# Substitutions in a helical minibinder against a bacteriocin immunity protein

The site on this bacterial bacteriocin immunity protein posed a mixed chemical problem: nonpolar side chains lay among lysines, histidines and other polar groups, spread over helices and loops. A binder had to cover greasy surface while compensating the polar groups that it took out of water.

Target sequence: MTVITKKDEKIAAAAAALGENFSPDEFVEKFKELHPKDWEKIERSFRKHERDTKPGKSHPMPEPSQYIKNALHVWAGKRK

Starting design, a 70-residue minibinder: QHHHFDTAEDRAMYEEQKQDDIEMVQEMYDIMQKQGAANHPEIARQYQVYVRYWRGDPEFMAVVRRLEAQ

A model of the two together, with the target as the first chain:
């Protein structure tokens, strides 16, 4: 169990607010608007991993916007 | 100086992110198995990104190995 176990509810709420036609970028902006605390937590996690990465190396963890897009794609795939 | 956690919050955040990513790759794998990875190229690509990120974590990789063995 994780704090993000309500992720499907939050993705669905943002999708419902946008209707049937939206780009992934529009989705990210709506998610940030509706769920700012979740966004802040995702950003904090990403920045922590950046700080823990050795100088001159990058980490492969997705940027916060890409993380949200990944969640959208999974949610949409589960719906068919 | 490996795996230094400055606070209990840092440790909790690391574990929460790991469990979220485990759930994500399980769902990605299920979609790929049921619907075909070729029909979901972005999911297939991002699945590999998560596996690469967590490849040093035994708990995460045990999940991945179990998924891929079925």
């Amino acid at each position: 169990m994780t704090v993000i176990t309500k992720k499907d509810e939050k993705i669905a709420a943002a999708a419902a607010a946008l209707g049937e036609n939206f780009s992934p970028d529009e989705f990210v902006e709506k998610f940030k608007e509706l769920h700012p605390k979740d966004w802040e937590k995702i950003e904090r996690s990403f920045r922590k991993h950046e700080r823990d990465t050795k100088p001159g190396k990058s980490h492969p963890m997705p940027e916060p916007s890409q993380y949200i897009k990944n969640a959208l794609h999974v949610w949409a795939g589960k719906r068919k | 100086q490996h795996h230094h956690f400055d606070t209990a919050e840092d440790r909790a955040m690391y574990e929460e992110q790991k469990q979220d990513d485990i759930e994500m790759v399980q769902e990605m794998y299920d979609i790929m198995q049921k619907q075909g990875a070729a029909n979901h190229p972005e999911i297939a690509r991002q699945y590999q990104v998560y596996v690469r990120y967590w490849r040093g974590d035994p708990e995460f990789m045990a999940v991945v190995r179990r998924l891929e063995a079925q």

All structures and binding effects described here were computed, and none was measured. Each variant was made from the current lead, initially the starting design, and compared with it. All substitutions were in the binder.

## Gln17Ser, Met24Gln and Ile43Val

In binder helix 1, Gln17 hydrogen-bonded to target Ser45 and touched Met61, while Met24 lay against target Tyr67, Asn70, Ala71 and Val74. In helix 2, Ile43 rested on target His73. The calculation strongly disfavored the variant and gave no reliable binding pose. Shorter or more polar side chains probably weakened the packing, although their separate effects were unresolved.

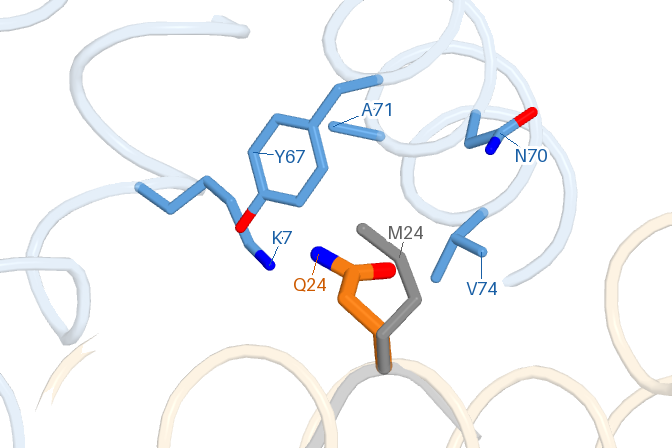
Met24Gln laid onto the earlier design's pose near target Tyr67 and Val74, with the old side chain gray, the new one orange and target residues blue. Here and below, any dashes link polar atoms that lie close in one sampled model; the discussion ignores those that don't recur across predictions.

## Gln17Val and Ile43Ser

Gln17, beside target Ser45 and Met61, and Ile43, beside target His73, were replaced together. This pair was also strongly disfavored, and the binder could not be placed with confidence. Valine lacks glutamine's hydrogen-bonding amide, and serine offers little nonpolar surface, so either loss may have mattered.

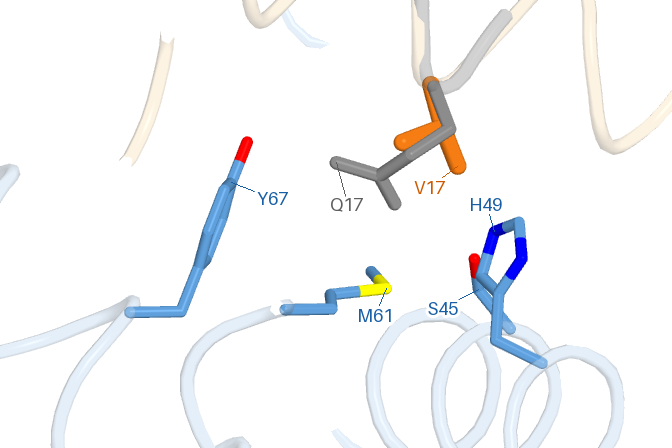
Gln17Val laid onto the earlier design's pose near target Ser45 and Met61.

## Met24Ile, Gln46Ser and Tyr50Leu

Met24 covered the patch around target Ala71, Gln46 and Tyr50 hydrogen-bonded to target Asn70, and Tyr50 also touched target Pro62. The combination was disfavored by the calculation. Ser46 kept its hydrogen bond, but Ile24 and Leu50 only grazed the target. The branched replacements apparently lacked the shape to match the original packing.

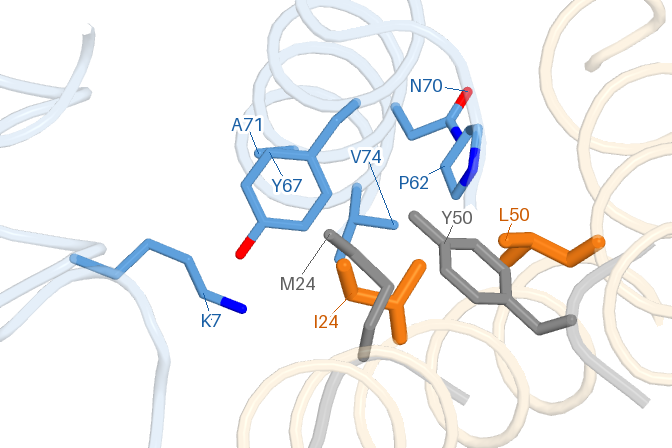
Met24Ile and Tyr50Leu with target Pro62, Tyr67, Asn70 and Val74.

## Glu42Pro

Glu42 in helix 2 made only glancing contact with target Gln66, Asn70 and His73. The calculation disfavored proline here, and no dependable pose emerged. Proline lacks a backbone amide hydrogen and may have disturbed the helix.

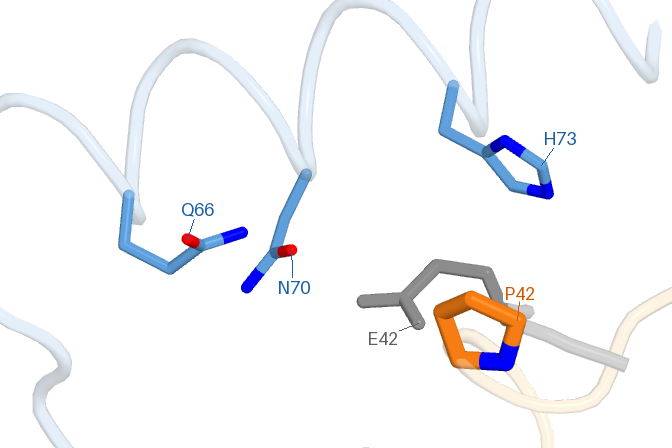
Glu42Pro near target Gln66, Asn70 and His73.

## Asp20Tyr and Ile43Tyr

Asp20 hydrogen-bonded to target Thr2, and Ile43 leaned on target His73. The two tyrosines were heavily disfavored, leaving the pose uncertain. One or both rings may have been too bulky for the available space.

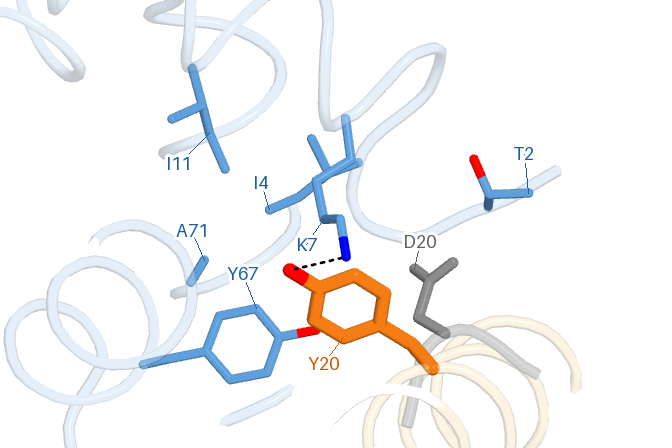
Asp20Tyr with target Thr2, Lys7 and Tyr67.

## Arg52Glu

Arg52 in helix 2 only brushed Pro60 in a target loop. Reversing its charge was strongly favored by the calculation, and this variant became the current lead. Glu52 settled against target His59, and binder Asp20 gained contact with target Tyr67. Because the loop carries lysines, the likely reason was that an acid suited its positive surroundings better than arginine did.

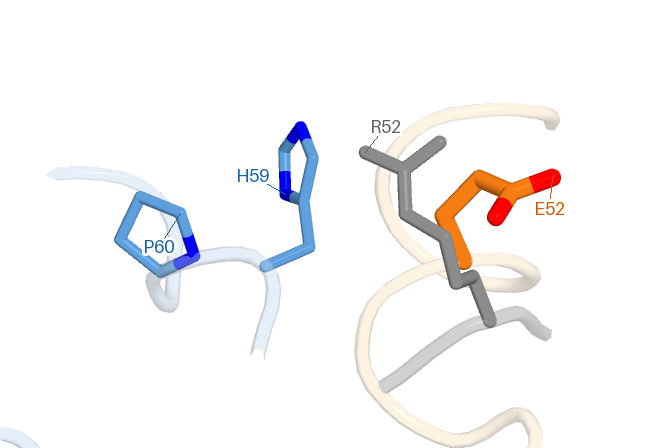
Arg52Glu beside target His59 and Pro60.

## Tyr50His

Tyr50 lay on target Pro62 and hydrogen-bonded to Asn70. Histidine was disfavored in its place. The smaller ring scarcely reached either partner, and binder Met24 lost contact with target Val74. A polar aromatic ring seemed insufficient without tyrosine's length.

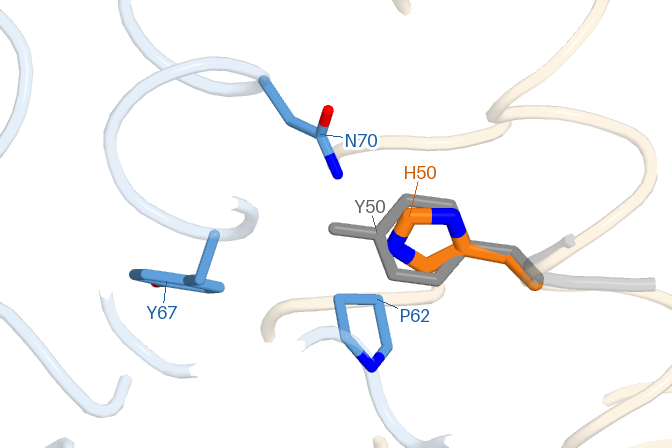
Tyr50His with target Pro62, Tyr67 and Asn70.

## Met24Asp, Glu42Thr and Arg45Ser

Met24 occupied the patch between target Tyr67 and Val74, Glu42 hydrogen-bonded to target Gln66 and touched His73, and Arg45 had no stable partner. The calculation strongly disfavored this set and found no convincing pose. Burying a charge at position 24 was a plausible cause, though it was not tested alone.

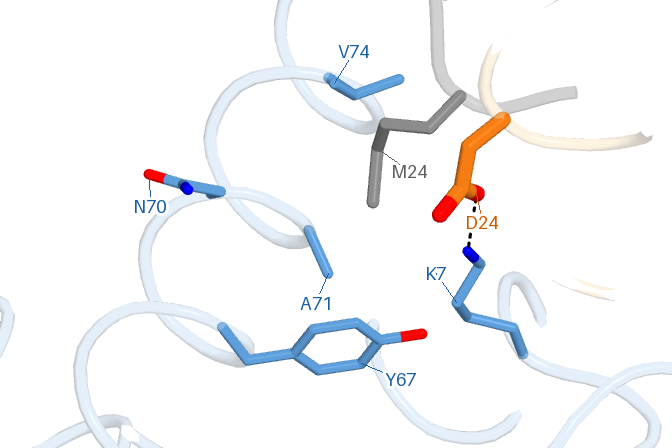
Met24Asp near target Tyr67, Ala71 and Val74.

## Gln17Trp and Tyr53Gly

Gln17 touched target Val3 and Met61 and hydrogen-bonded to Ser45, while Tyr53 covered target Pro60 and Met61. The calculation favored the pair, and both were carried forward. Trp17 kept glutamine's contacts, including the hydrogen bond, and also reached target Ile42 and Tyr67. Gly53 made little contact, but binder Trp54 now met target Pro60. The indole, a broad ring with a hydrogen-bond donor, probably filled the site better, although removing Tyr53 may also have contributed.

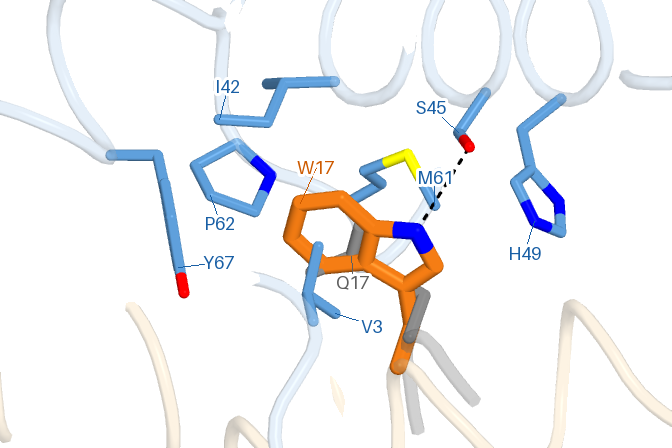
Gln17Trp among target Val3, Ile42, Ser45, Met61 and Tyr67.

## Gln33Arg

Gln33 in helix 1 had no lasting contact with the target. The calculation was indifferent to arginine, and the current lead was retained. Arg33 likewise found no partner, consistent with a position outside the interface.

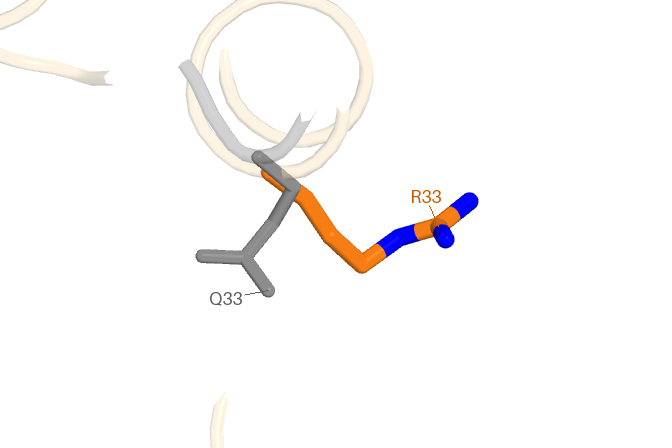
Gln33Arg, with no target residue close enough to be drawn.

## Glu16Ala and Trp17Gln

Glu16 formed a salt bridge with target Lys41 and touched Met1 and Val3, while Trp17 filled the site around target Ser45. The variant was neither favored nor disfavored, and was not kept. Gln17 did not reach target Ile42 or Tyr67, but Ala16 contacted target Met1 and Thr2, and binder Ala12 and Met13 also met Met1. Closer packing at the target's N terminus may have offset the loss of the ring.

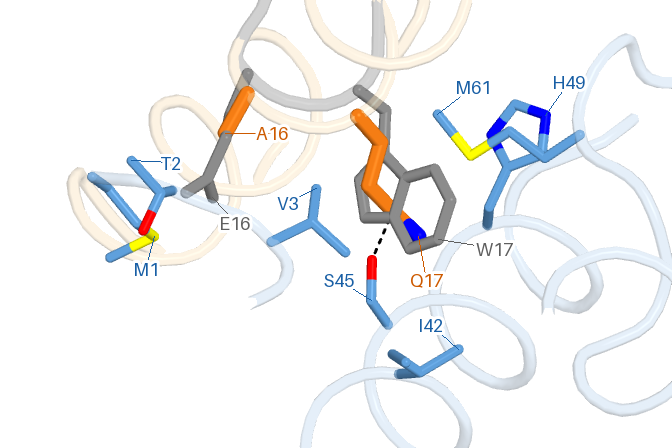
Trp17Gln and Glu16Ala with target Met1, Thr2, Ser45 and Met61.

## Glu15Asp, Glu42Lys and Ile43Glu

Glu15 had no regular target partner, whereas Glu42 and Ile43 both rested on target His73. These substitutions were strongly disfavored, and no trustworthy complex was obtained. A charge replacing nonpolar Ile43, or an added lysine near a lysine-rich target, could have been responsible.

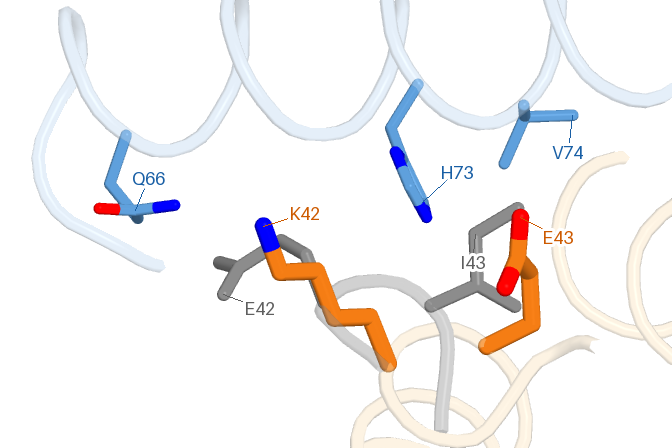
Ile43Glu and Glu42Lys near target Gln66, His73 and Val74.

## Trp17Gln and Glu27Ser

Trp17 reached target Ile42 and Tyr67 among other partners, and Glu27 touched target Val74 and formed a salt bridge with Lys78. The calculation disfavored replacing them. Gln17 retained only target Val3, Ser45 and Met61, and Ser27 merely skimmed Val74. Reduced packing and the missing salt bridge may both have counted.

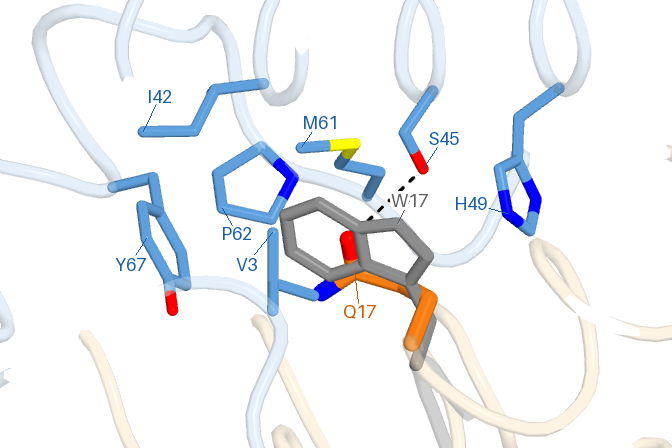
Trp17Gln with target Val3, Ile42, Ser45 and Tyr67.

## Gln1Ala, Trp17Met and Trp54Val

Gln1 made no persistent contact, Trp17 hydrogen-bonded to target Ser45 amid nonpolar neighbors, and Trp54 lay on target Pro60. The variant was disfavored. Ala1 remained free and Val54 still touched Pro60, but Met17 lost the hydrogen bond and the reach to target Ile42 and Tyr67. Binder Tyr50 also lost its bond to target Asn70. The contacts suggested that methionine replaced the indole incompletely.

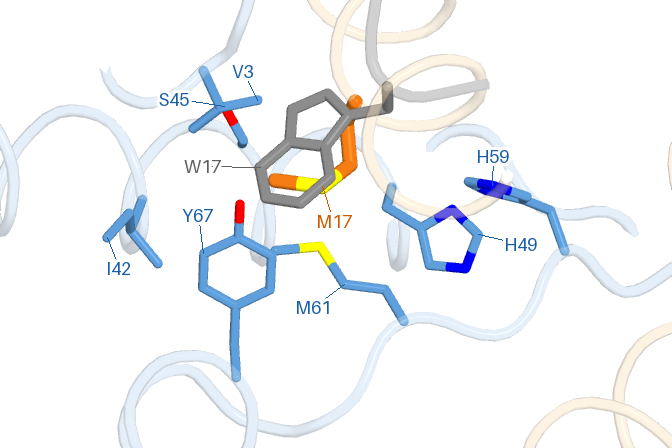
Trp17Met among target Val3, Ser45, Met61 and Tyr67.

## Glu16Gln and Trp17Gln

Glu16 paired with target Lys41, and Trp17 spanned target Val3, Ile42, Ser45, Met61 and Tyr67. Glutamine at both positions was disfavored by the calculation. Gln16 hydrogen-bonded to target Lys41 and the Thr2 backbone, while Gln17 kept only Ser45 and Met61. Unlike alanine, glutamine at position 16 apparently did not compensate for removing the tryptophan.

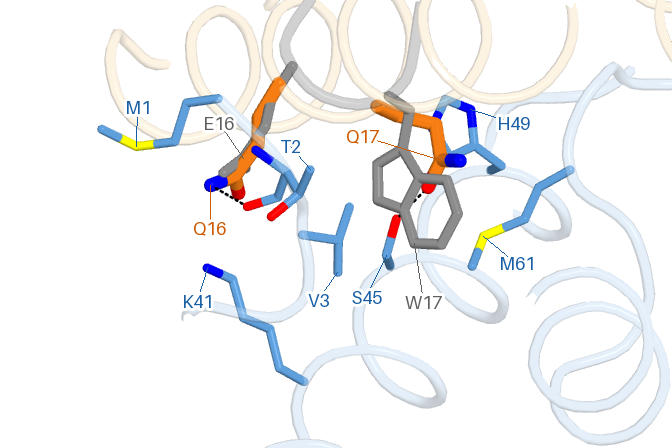
Trp17Gln and Glu16Gln with target Thr2, Lys41, Ser45 and Met61.

## Glu16Phe and Met24Lys

Glu16 sat between the target's N terminus and Lys41, and Met24 covered the patch around target Ala71. The calculation disfavored this pair by a wide margin, and the pose was unresolved. Lysine probably suited the largely nonpolar patch poorly, and phenylalanine may have added crowding.

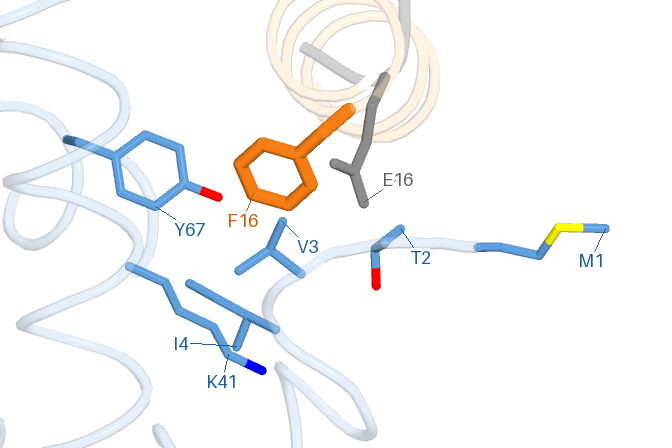
Glu16Phe near target Met1, Val3 and Lys41.

## Tyr50Leu

Tyr50 contacted target Pro62 and Asn70, hydrogen-bonding to the latter. Leucine, now tested alone, was disfavored. It held no consistent contact, and binder Met24 again lost target Val74. As with histidine, the result pointed to a need for tyrosine's reach and hydroxyl.

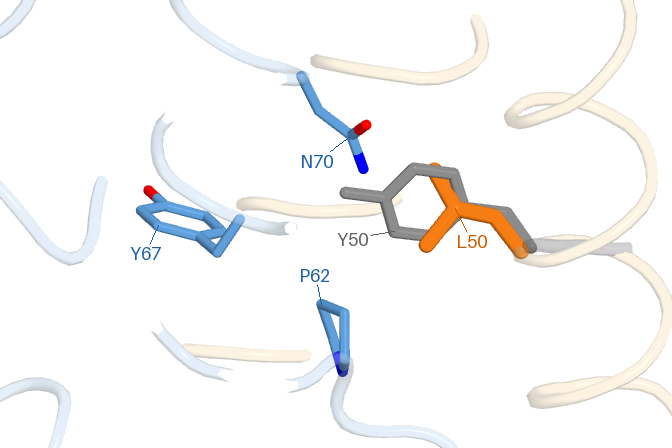
Tyr50Leu beside target Pro62, Tyr67 and Asn70.

## Glu16Asp, Asp20Glu and Glu23Asp

Glu16 paired with target Lys41, Asp20 engaged target Val3, Lys7 and Tyr67, and Glu23 grazed target Met1 and Thr2. The calculation showed no clear preference, so the current lead stayed. Asp16 touched only target Met1 and Asp23 had no stable partner, but Glu20 preserved the Lys7 salt bridge and Tyr67 hydrogen bond. The Lys41 bridge thus appeared dispensable.

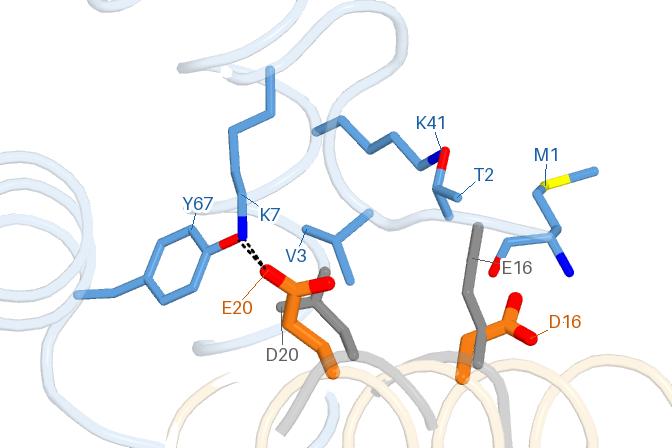
Asp20Glu and Glu16Asp with target Met1, Lys7, Lys41 and Tyr67.

## Tyr14Ser, Glu16Ala and Gln33Arg

Tyr14 rested on target His49, Glu16 engaged target Met1, Val3 and Lys41, and Gln33 lay outside the interface. This variant was favored by the calculation and became the current lead. Ser14 and Arg33 had no lasting contacts. Ala16 met target Met1 and Thr2, binder Ala12 and Met13 gained Met1, and Met13 also reached target Lys41. Similar N-terminal packing had accompanied Glu16Ala earlier, making alanine a plausible contributor, but no variant isolated it.

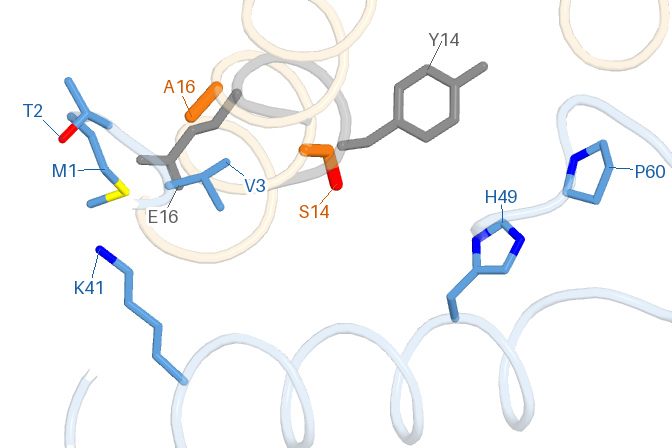
Glu16Ala and Tyr14Ser with target Met1, Thr2, Lys41 and His49.

## The resulting design and the target's preferences

The last variant was the best overall and was strongly favored over the start in predicted binding. It carried Tyr14Ser, Glu16Ala, Gln17Trp, Gln33Arg, Arg52Glu and Tyr53Gly.

Final sequence: QHHHFDTAEDRAMSEAWKQDDIEMVQEMYDIMRKQGAANHPEIARQYQVYVEGWRGDPEFMAVVRRLEAQ

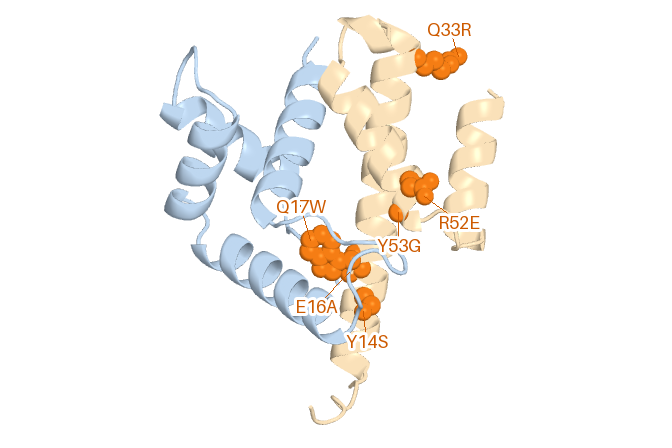
The final complex, with the target pale blue, the binder pale orange and side chains that differ from the start as orange spheres.

The predictions favored a nonpolar stripe along binder helix 1. Tryptophan at position 17 combined broad packing with a hydrogen bond to target Ser45, and Met24, Met28 and Ile31 gathered around target Val74. Acids at binder positions 10, 20 and 27 paired with target Lys48, Lys7 and Lys78, respectively, while a small residue at 16 appeared to suit the target's N terminus.

On helix 2, the predictions favored tyrosine at 50 for target Asn70 and, most clearly, glutamate over arginine at 52. Binder Glu42 and Ile43 covered target His73, and Gly53 made a backbone hydrogen bond to target His59.

The calculation disfavored proline at 42 and histidine or leucine at 50. Every variant with a polar or charged residue at 24, or any replacement of Ile43, was strongly disfavored, although those substitutions always came with others.